Ranking nanobody mutants against a bacterial four helix bundle protein

The target is a four helix bundle protein from bacteria.

Target sequence: MRDFRKLDIWKNGIELVKQVYQLSDELPSEEKFGLRSQITRAVVSIPSNIAEGCSRNSDIEFKRFLEIAIGSLFEVETQLVIAQELNFITVNKLETIFTLIQKEARMINSLINKIKNS

Starting nanobody sequence: QVQLVESGGGMVQPGGSLRLSCAASGFTFSSYSMSWVRRAPGKGPEWVSDIYAVKGLTWYADSVKGRFTISRDNAKNTLYLQMNSLKPEDTALYYCARMGKYQRQGADHWGQGTQVTVSS

Here is the predicted structure of the unmutated complex.
């Protein structure tokens, strides 16, 4: 089993959660149970799935949870693009979060590929 | 049209240094995250380092961390890779790559590559 607290993918995932929650306060109040709820649920599952994968006995199962985490990452990206296209949030406010998403995707995919090739 | 042109490769002994450059044109360079990717003989692509559009954010593969430094000059539209303490396993064709703004992974444009050969 791995210590998820030492993984950069988990640490960056936690930072992404903090940034998305801070940004979600800017969504219209009408979206509290709509887009805001969906985005916050999806972003929390990123570090949650990484941590759950660390509890597994095999690298194949760890990789499976990393794949789930990257799926949630792209769900968050899509929902933020939706918020931008609906003019709930300006593109300037999303640049940092989109950059953190790119970095998280790189780090998770790098680890997935390392497992596949070992 | 987007163009990425790498330069600075060559032959070097183990422990040596090289600096790769990538001249970018045809797009707003400062708005894009950029990568160095290498392909060793008989191997698939390995992502070496990223530098992101947001200032101060970088990433390095574990195999190069502490030895390689990615940087960019947005005024000159140029991406750099400083490679120190080179090892034979760093031998590869090195590509400059532009990351898509919303892509999951990978790049939407590639240069032709510049060869780095580390041998005694």
């Amino acid at each position: 089993m791995r210590d998820f607290r030492k993984l950069d993918i988990w640490k960056n995932g936690i930072e992404l959660v903090k940034q998305v929650y801070q940004l979600s306060d800017e969504l219209p109040s009408e979206e509290k149970f709509g887009l805001r709820s969906q985005i916050t649920r999806a972003v929390v599952s990123i570090p949650s799935n990484i941590a759950e994968g660390c509890s597994r006995n095999s690298d194949i199962e760890f990789k499976r949870f990393l794949e789930i985490a990257i799926g949630s990452l792209f769900e968050v990206e899509t929902q933020l693009v939706i918020a931008q296209e609906l003019n709930f949030i300006t593109v300037n406010k999303l640049e940092t979060i989109f950059t953190l998403i790119q970095k998280e995707a790189r780090m998770i995919n790098s680890l997935i590929n390392k497992i596949k090739n070992s | 049209q987007v163009q990425l042109v790498e330069s600075g490769g060559g032959m070097v002994q183990p422990g040596g240094s090289l600096r790769l450059s990538c001249a970018a044109s045809g797009f707003t360079f400062s708005s894009y995250s950029m990568s160095w990717v290498r392909r060793a003989p008989g191997k698939g692509p390995e992502w070496v380092s990223d530098i992101y559009a947001v200032k101060g954010l970088t990433w390095y593969a574990d195999s190069v961390k502490g030895r390689f430094t990615i940087s960019r000059d947005n005024a000159k539209n140029t991406l750099y890779l400083q490679m120190n303490s080179l090892k034979p396993e760093d031998t590869a064709l090195y590509y400059c790559a532009r990351m898509g703004k919303y892509q999951r992974q990978g790049a939407d444009h590639w240069g032709q590559g510049t060869q780095v050969t580390v041998s005694s």

All structures and effects on binding described here come from a computer prediction, and none from a laboratory measurement.

The starting nanobody serves as the reference until a mutant outranks it. The first mutant carries Leu57→Asn in CDR2, where the leucine only grazes the target's Thr99 and Leu100. For binding to the target, the mutation is predicted to be harmful, so the reference stays. Asn57 finds no lasting contact, and the nanobody adopts a different pose. A short, neutral polar side chain may suit this edge of the interface poorly.

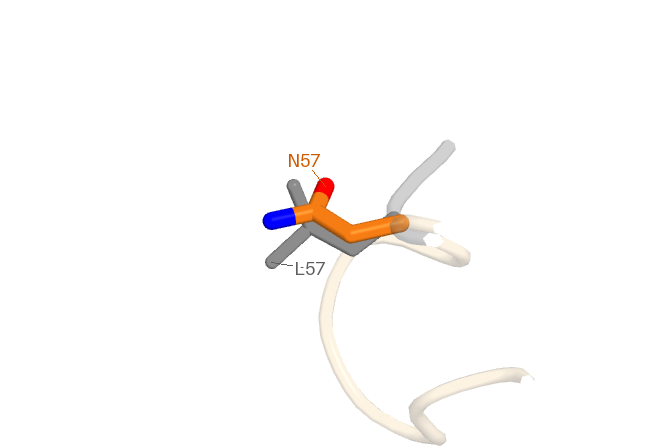
Leu57→Asn, with the old binder laid onto the new pose, the old side chain in gray and the new in orange; target residues, blue elsewhere, are too distant to draw. The close-ups each come from a single predicted structure, whose polar contacts are dashed; only those that persist from model to model count as bonds in the text.

The next mutant pairs Tyr52→Lys in CDR2 with Gln105→Ala in CDR3. The tyrosine rests against the target's Thr99, Gln102 and Lys103, while the glutamine has no consistent partner. On the prediction, I'd call this pair a heavy loser for binding the target. The mutant cannot be placed reliably. Losing the ring and putting a positive charge near target Lys103 is a plausible cause, though the two mutations cannot be separated.

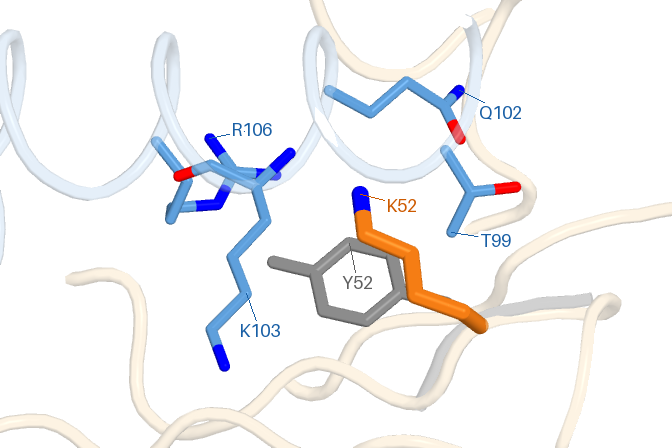
Tyr52→Lys, overlaid on the reference pose, with target Thr99, Gln102, Lys103 and Arg106.

Tyr52→Gln replaces the same ring, this time alongside Lys101→Tyr in CDR3, where the lysine brushes target Gln102. Following these mutations, the binder is expected to bind far more weakly. No trustworthy pose emerges. Glutamine can form hydrogen bonds but lacks tyrosine's broad face, and a ring added on another loop apparently does not compensate.

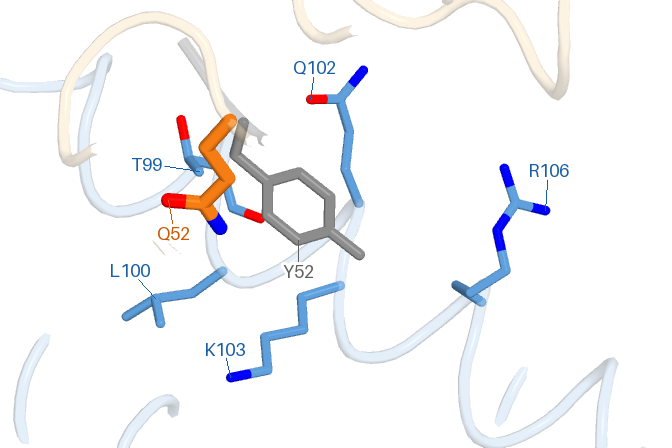
Tyr52→Gln, overlaid on the reference pose, with target Thr99, Leu100, Gln102 and Lys103.

Gly106→Asn adds a side chain at a CDR3 position that has no stable contact with the target. For predicted binding, the mutation is essentially inconsequential, and the reference keeps its glycine. Asn106 does not engage the target either, which probably explains why so little changes.

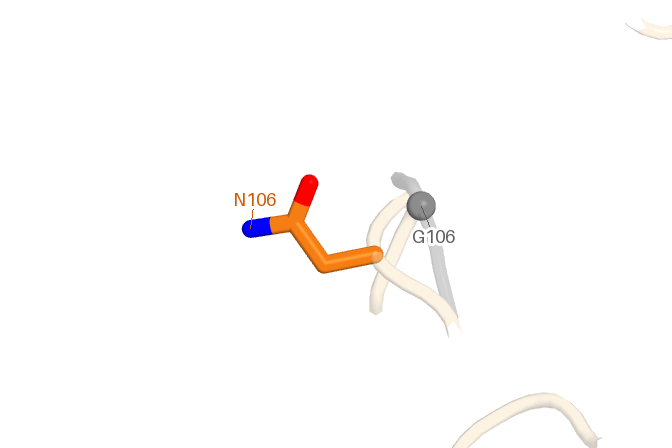
Gly106→Asn, with no target residue near enough to draw.

Tyr52→Phe, Gly100→Leu and Tyr102→Thr come together. Tyr52 covers its patch around target Gln102, Gly100 forms a backbone hydrogen bond with that glutamine, and the binder's Tyr102, in CDR3, leans on target Phe98. I'd call the trio a loser for modelled binding, by a wide margin. The pose is too uncertain to read. The mutant loses a hydroxyl, a flexible glycine and an aromatic ring at once, and any of these could be responsible.

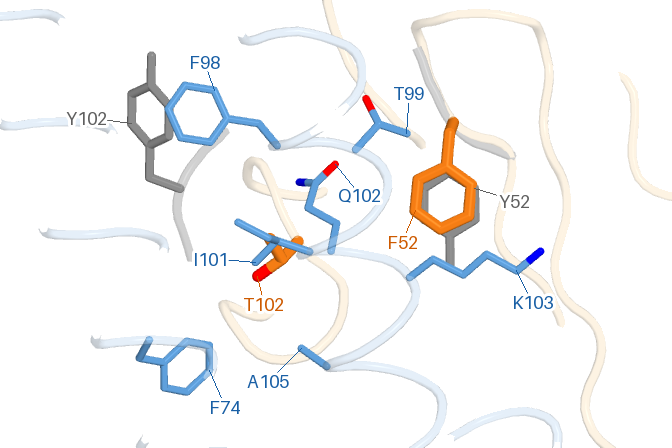
Tyr52→Phe and Tyr102→Thr, overlaid on the reference pose, with target Phe98, Thr99, Gln102 and Lys103.

Gly100→Arg and Arg104→Phe both alter CDR3, where the glycine bonds to target Gln102 and the original arginine lies against target Phe74. Following this pair, the binder is predicted to bind more strongly, and the mutant becomes the reference. Arg100 keeps the backbone hydrogen bond, Phe104 makes one with target Glu77, and the binder's Tyr102 now reaches target Val91. The gain may reflect a better seated loop more than either side chain's own contacts, and neither mutation can be credited alone.

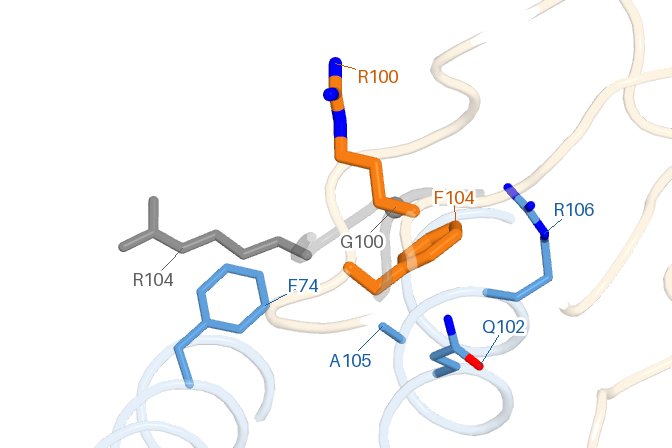
Arg104→Phe and Gly100→Arg, with target Phe74, Gln102, Ala105 and Arg106.

On this new reference, Tyr52→Thr puts a small branched residue where the ring meets target Thr99, Gln102 and Lys103. For binding to the target, the mutation is computed to be very harmful. Thr52 only skims Thr99 and Gln102, and the pose shifts. The binder's Ser33 and Thr58 lose their hydrogen bonds, while its Val54 moves from target Thr99 to Glu95. A new salt bridge between binder Lys55 and target Glu95 does not make up the loss. This single mutation suggests that the ring helps position the surrounding interface.

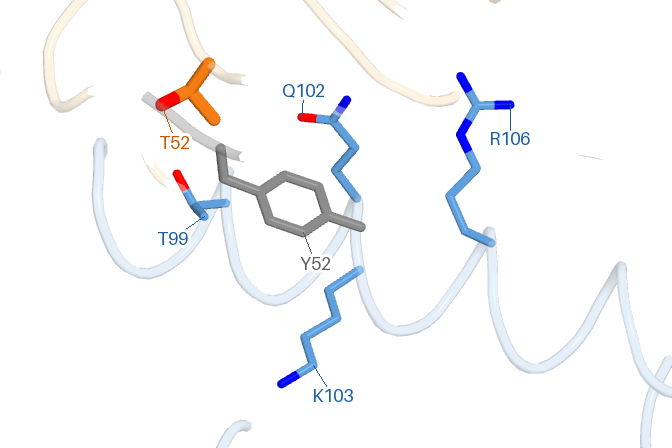
Tyr52→Thr, with target Thr99, Gln102, Lys103 and Arg106.

Leu57→Asp introduces a negative charge where leucine lightly touches target Thr99 and Leu100. I'd call it about neutral for predicted binding, and it is not carried forward. Asp57 settles against target Lys103 in a salt bridge, and the binder's Val54 and Gln105 reach target Thr96 and Phe74, respectively. However, binder Thr58 loses its backbone hydrogen bond to Lys103, and binder Trp59 leaves target Met107. The gains and losses seem to cancel, so judge a new salt bridge together with what it displaces.

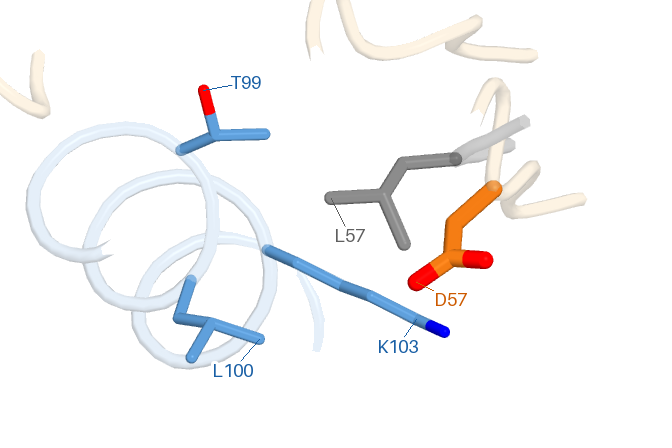
Leu57→Asp, with target Thr99, Leu100 and Lys103.

Tyr52→Gln now appears alone, again taking the ring away from target Thr99, Gln102 and Lys103. Following this mutation, the binder is modelled as binding much more weakly. Gln52 forms a hydrogen bond with target Gln102, but the nanobody shifts. Its Trp59 and Tyr102 gain packing, while its Ser33, Val54 and Thr58 lose the same contacts as in the threonine mutant. A hydrogen bond appears to be a poor substitute for the ring's shape.

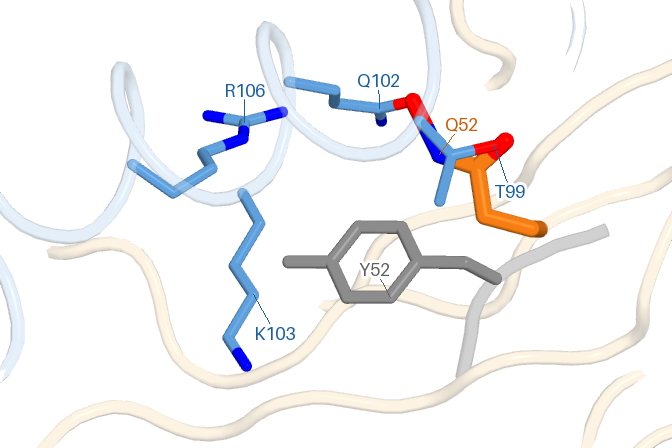
Tyr52→Gln, with target Thr99, Gln102, Lys103 and Arg106.

The next mutant combines Leu57→Ile, Arg100→Leu and Phe104→Trp. Leu57 sits loosely by target Thr99 and Leu100, while Arg100 and Phe104 make backbone hydrogen bonds with target Gln102 and Glu77. For binding to the target, the combination is predicted to be beneficial, and it becomes the reference.

Ile57 now packs against target Thr99, the binder's new Leu100 retains the bond to Gln102, and Trp104 has no persistent contact. Binder Val54 and Trp59 gain contacts with target Glu95 and Lys103, respectively, although binder Ser33 and Tyr52 lose target Gln102, and binder Tyr102 loses target Val91. Closer packing along CDR2 may contribute, but these mixed changes do not reveal which mutation matters.

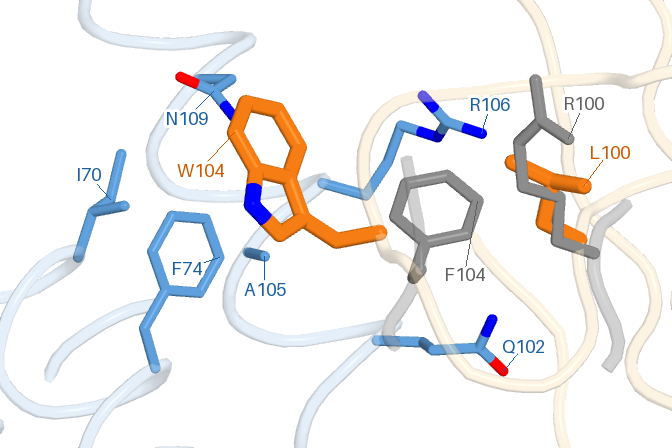
Phe104→Trp and Arg100→Leu, with target Ile70, Phe74, Gln102, Ala105 and Arg106.

Tyr52→Trp, Val54→Tyr and Leu100→Phe each enlarge a binder side chain. In the reference, Tyr52 contacts target Thr99 and Lys103, Val54 contacts target Glu95 and Thr99, and Leu100 bonds to target Gln102. I'd call this set a major loser for expected binding. No dependable pose is found. Several bulkier residues facing the same stretch of helix may simply crowd it.

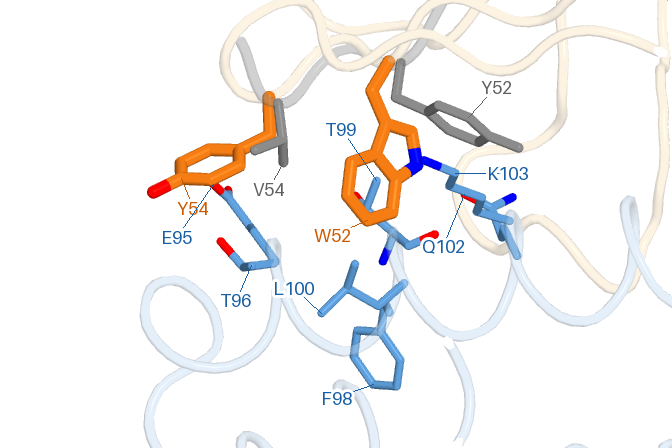
Tyr52→Trp and Val54→Tyr, overlaid on the reference pose, with target Glu95, Thr99, Gln102 and Lys103.

Asp50→Thr and Tyr52→His both lie in CDR2. The aspartate sits against target Arg106 in a salt bridge, and the tyrosine lies over target Thr99 and Lys103. Following the two mutations, predicted binding is far weaker. The complex has no reliable arrangement to inspect. Threonine cannot supply the charge for that salt bridge, and histidine offers a smaller, more polar ring, so either or both could be at fault.

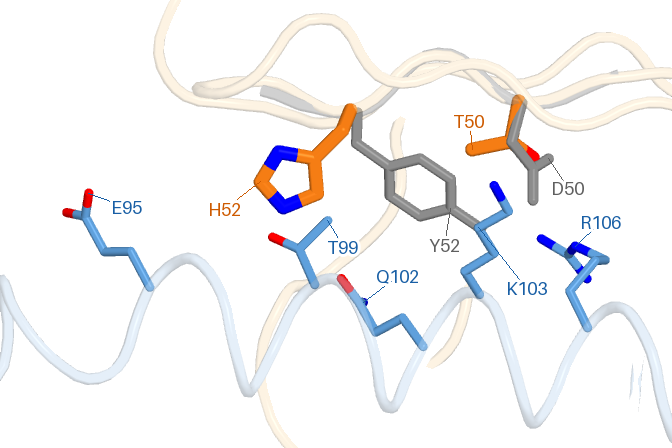
Tyr52→His and Asp50→Thr, overlaid on the reference pose, with target Thr99, Gln102, Lys103 and Arg106.

Val54→Gly comes with Trp104→Arg. The valine touches target Glu95 and Thr99, whereas the tryptophan has no regular partner. For binding to the target, the pair is predicted to be severely harmful. Gly54 holds no contact, and Arg104 only grazes target Glu77 and Gln102, though the binder's Ser33 and Tyr52 recover their contacts with Gln102. Glycine removes packing and may loosen CDR2, but the arginine could share the blame.

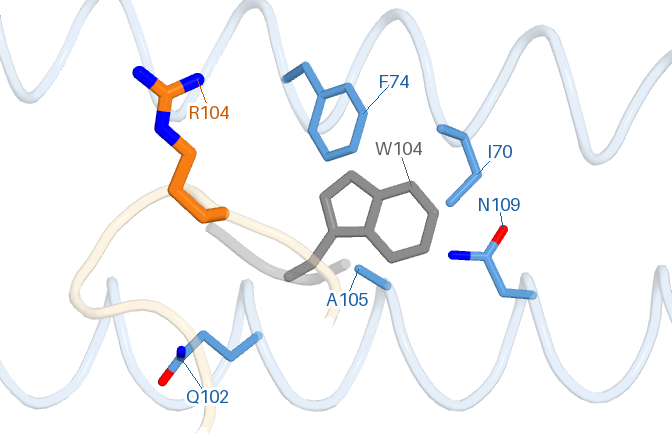
Trp104→Arg, with target Ile70, Phe74, Gln102, Ala105 and Asn109.

Tyr52→Leu and Trp104→Ser exchange two aromatic residues, the first resting on target Thr99 and Lys103 and the second without a firm contact. Going by the prediction, I'd call this a big loser for binding. The mutant's position on the target is unresolved. The result fits the idea that hydrophobicity alone is not enough at binder position 52, although the serine prevents a clean test.

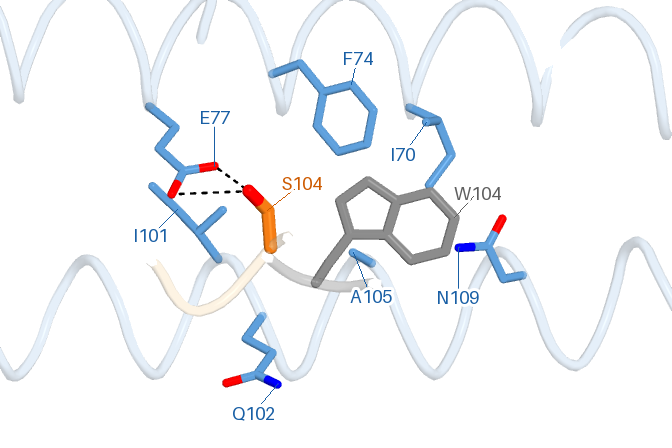
Trp104→Ser, with target Ile70, Phe74, Glu77, Gln102 and Ala105.

Lys101→Leu, Tyr102→Phe and Trp104→Arg rework CDR3. The lysine brushes target Gln102, the tyrosine packs against target Phe98, and the tryptophan makes no sustained contact. Following these mutations, the binder is expected to bind more weakly. Leu101 still brushes Gln102, but Phe102 leaves Phe98 for a faint contact with target Glu77, and Arg104 only skims Glu77 and Gln102. Binder Gln105 gains a hydrogen bond to target Asn109. The lost aromatic packing may outweigh that gain.

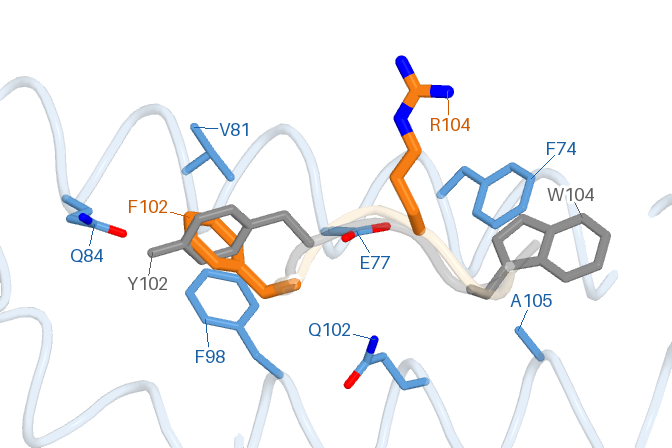
Trp104→Arg and Tyr102→Phe, with target Phe74, Glu77, Val81, Phe98 and Gln102.

Another mutant joins Lys101→Leu to Tyr102→Leu, changing the same neighbors of target Gln102 and Phe98. For computed binding, this pair is very harmful, and the reference is unchanged. There is no convincing pose to examine. Since the preceding mutant also carries Leu101 and suffers less, a ring at binder position 102 may matter, though the two mutants differ at position 104 as well.

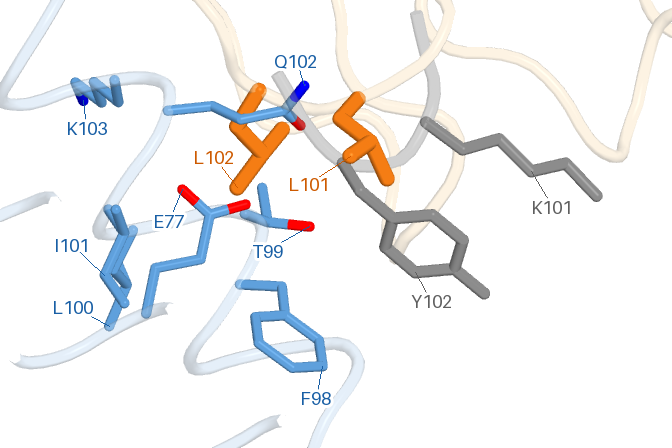
Tyr102→Leu and Lys101→Leu, overlaid on the reference pose, with target Glu77, Phe98, Thr99 and Gln102.

Gln103→Ile changes a CDR3 residue that is only in slight contact with target Glu77 and Gln102. I'd call it a predicted winner for binding the target, and it becomes the reference. Ile103 nestles among target Leu73, Phe74, Ile101, Gln102 and Ala105 and makes a backbone hydrogen bond with Glu77. The binder's Tyr52 regains target Gln102, and its Tyr102 now lies against Glu77. A branched hydrocarbon probably suits this largely nonpolar patch better than an amide, which is costly to bury without hydrogen bond partners.

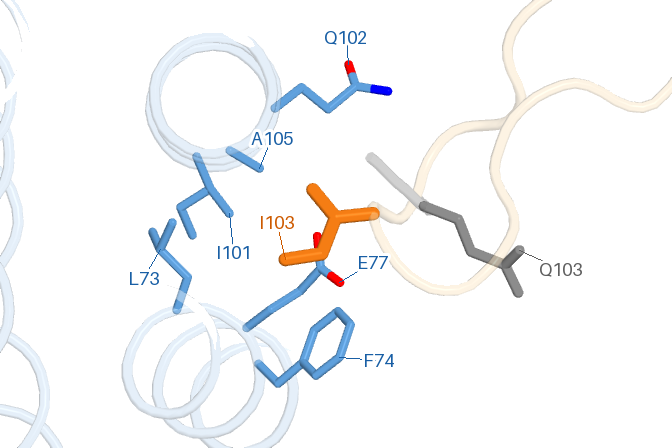
Gln103→Ile, with target Leu73, Phe74, Glu77, Ile101, Gln102 and Ala105.

This mutant is the best of the series, with a confidently modelled interface and predicted binding far better than the start's. Its net changes are Leu57→Ile, Gly100→Leu, Gln103→Ile and Arg104→Trp.

Final nanobody sequence: QVQLVESGGGMVQPGGSLRLSCAASGFTFSSYSMSWVRRAPGKGPEWVSDIYAVKGITWYADSVKGRFTISRDNAKNTLYLQMNSLKPEDTALYYCARMLKYIWQGADHWGQGTQVTVSS

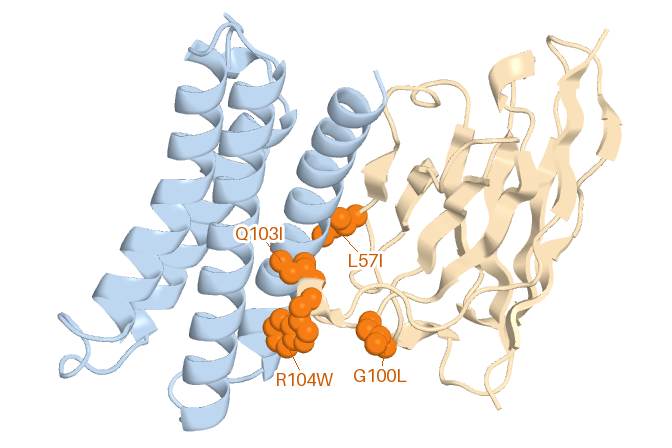
The whole final complex, with the target in pale blue, the binder in pale orange and side chains that differ from the start as orange spheres.

Against this target, the predictions favor a CDR3 that presents hydrophobic and aromatic side chains. Isoleucine at binder position 103, on the patch around target Leu73, Phe74 and Ile101, is the one gain traced to a single mutation. Beside it, binder Tyr102 covers target Glu77, Val81 and Phe98, and in the final complex binder Trp104 lies against target Phe74 and Glu77. The binder's Leu100 and Lys101 hold target Gln102 through backbone hydrogen bonds, so the loop's placement probably counts as well. Ile57, Leu100 and Trp104 are supported only as a group.

In CDR2, the predictions favor tyrosine at position 52, over target Thr99, Gln102 and Lys103, with branched nonpolar residues at positions 54 and 57 beside Thr99. Target Arg106 is met by the binder's acidic Asp50 and the rings of its Trp47 and Trp59. Binder Thr58 adds a backbone hydrogen bond to target Lys103, and framework Lys65 forms a salt bridge with target Asp8.

The clearest thing to avoid is replacing binder Tyr52: every mutant that does so is predicted to bind far worse, although only threonine and glutamine are tested alone. Combined mutations also argue, less directly, against changing the binder's Asp50, Val54 or Tyr102. Overall, the predictions reward filling the target's nonpolar patch while keeping these contacts, and show no benefit from new polar bonds that displace existing ones.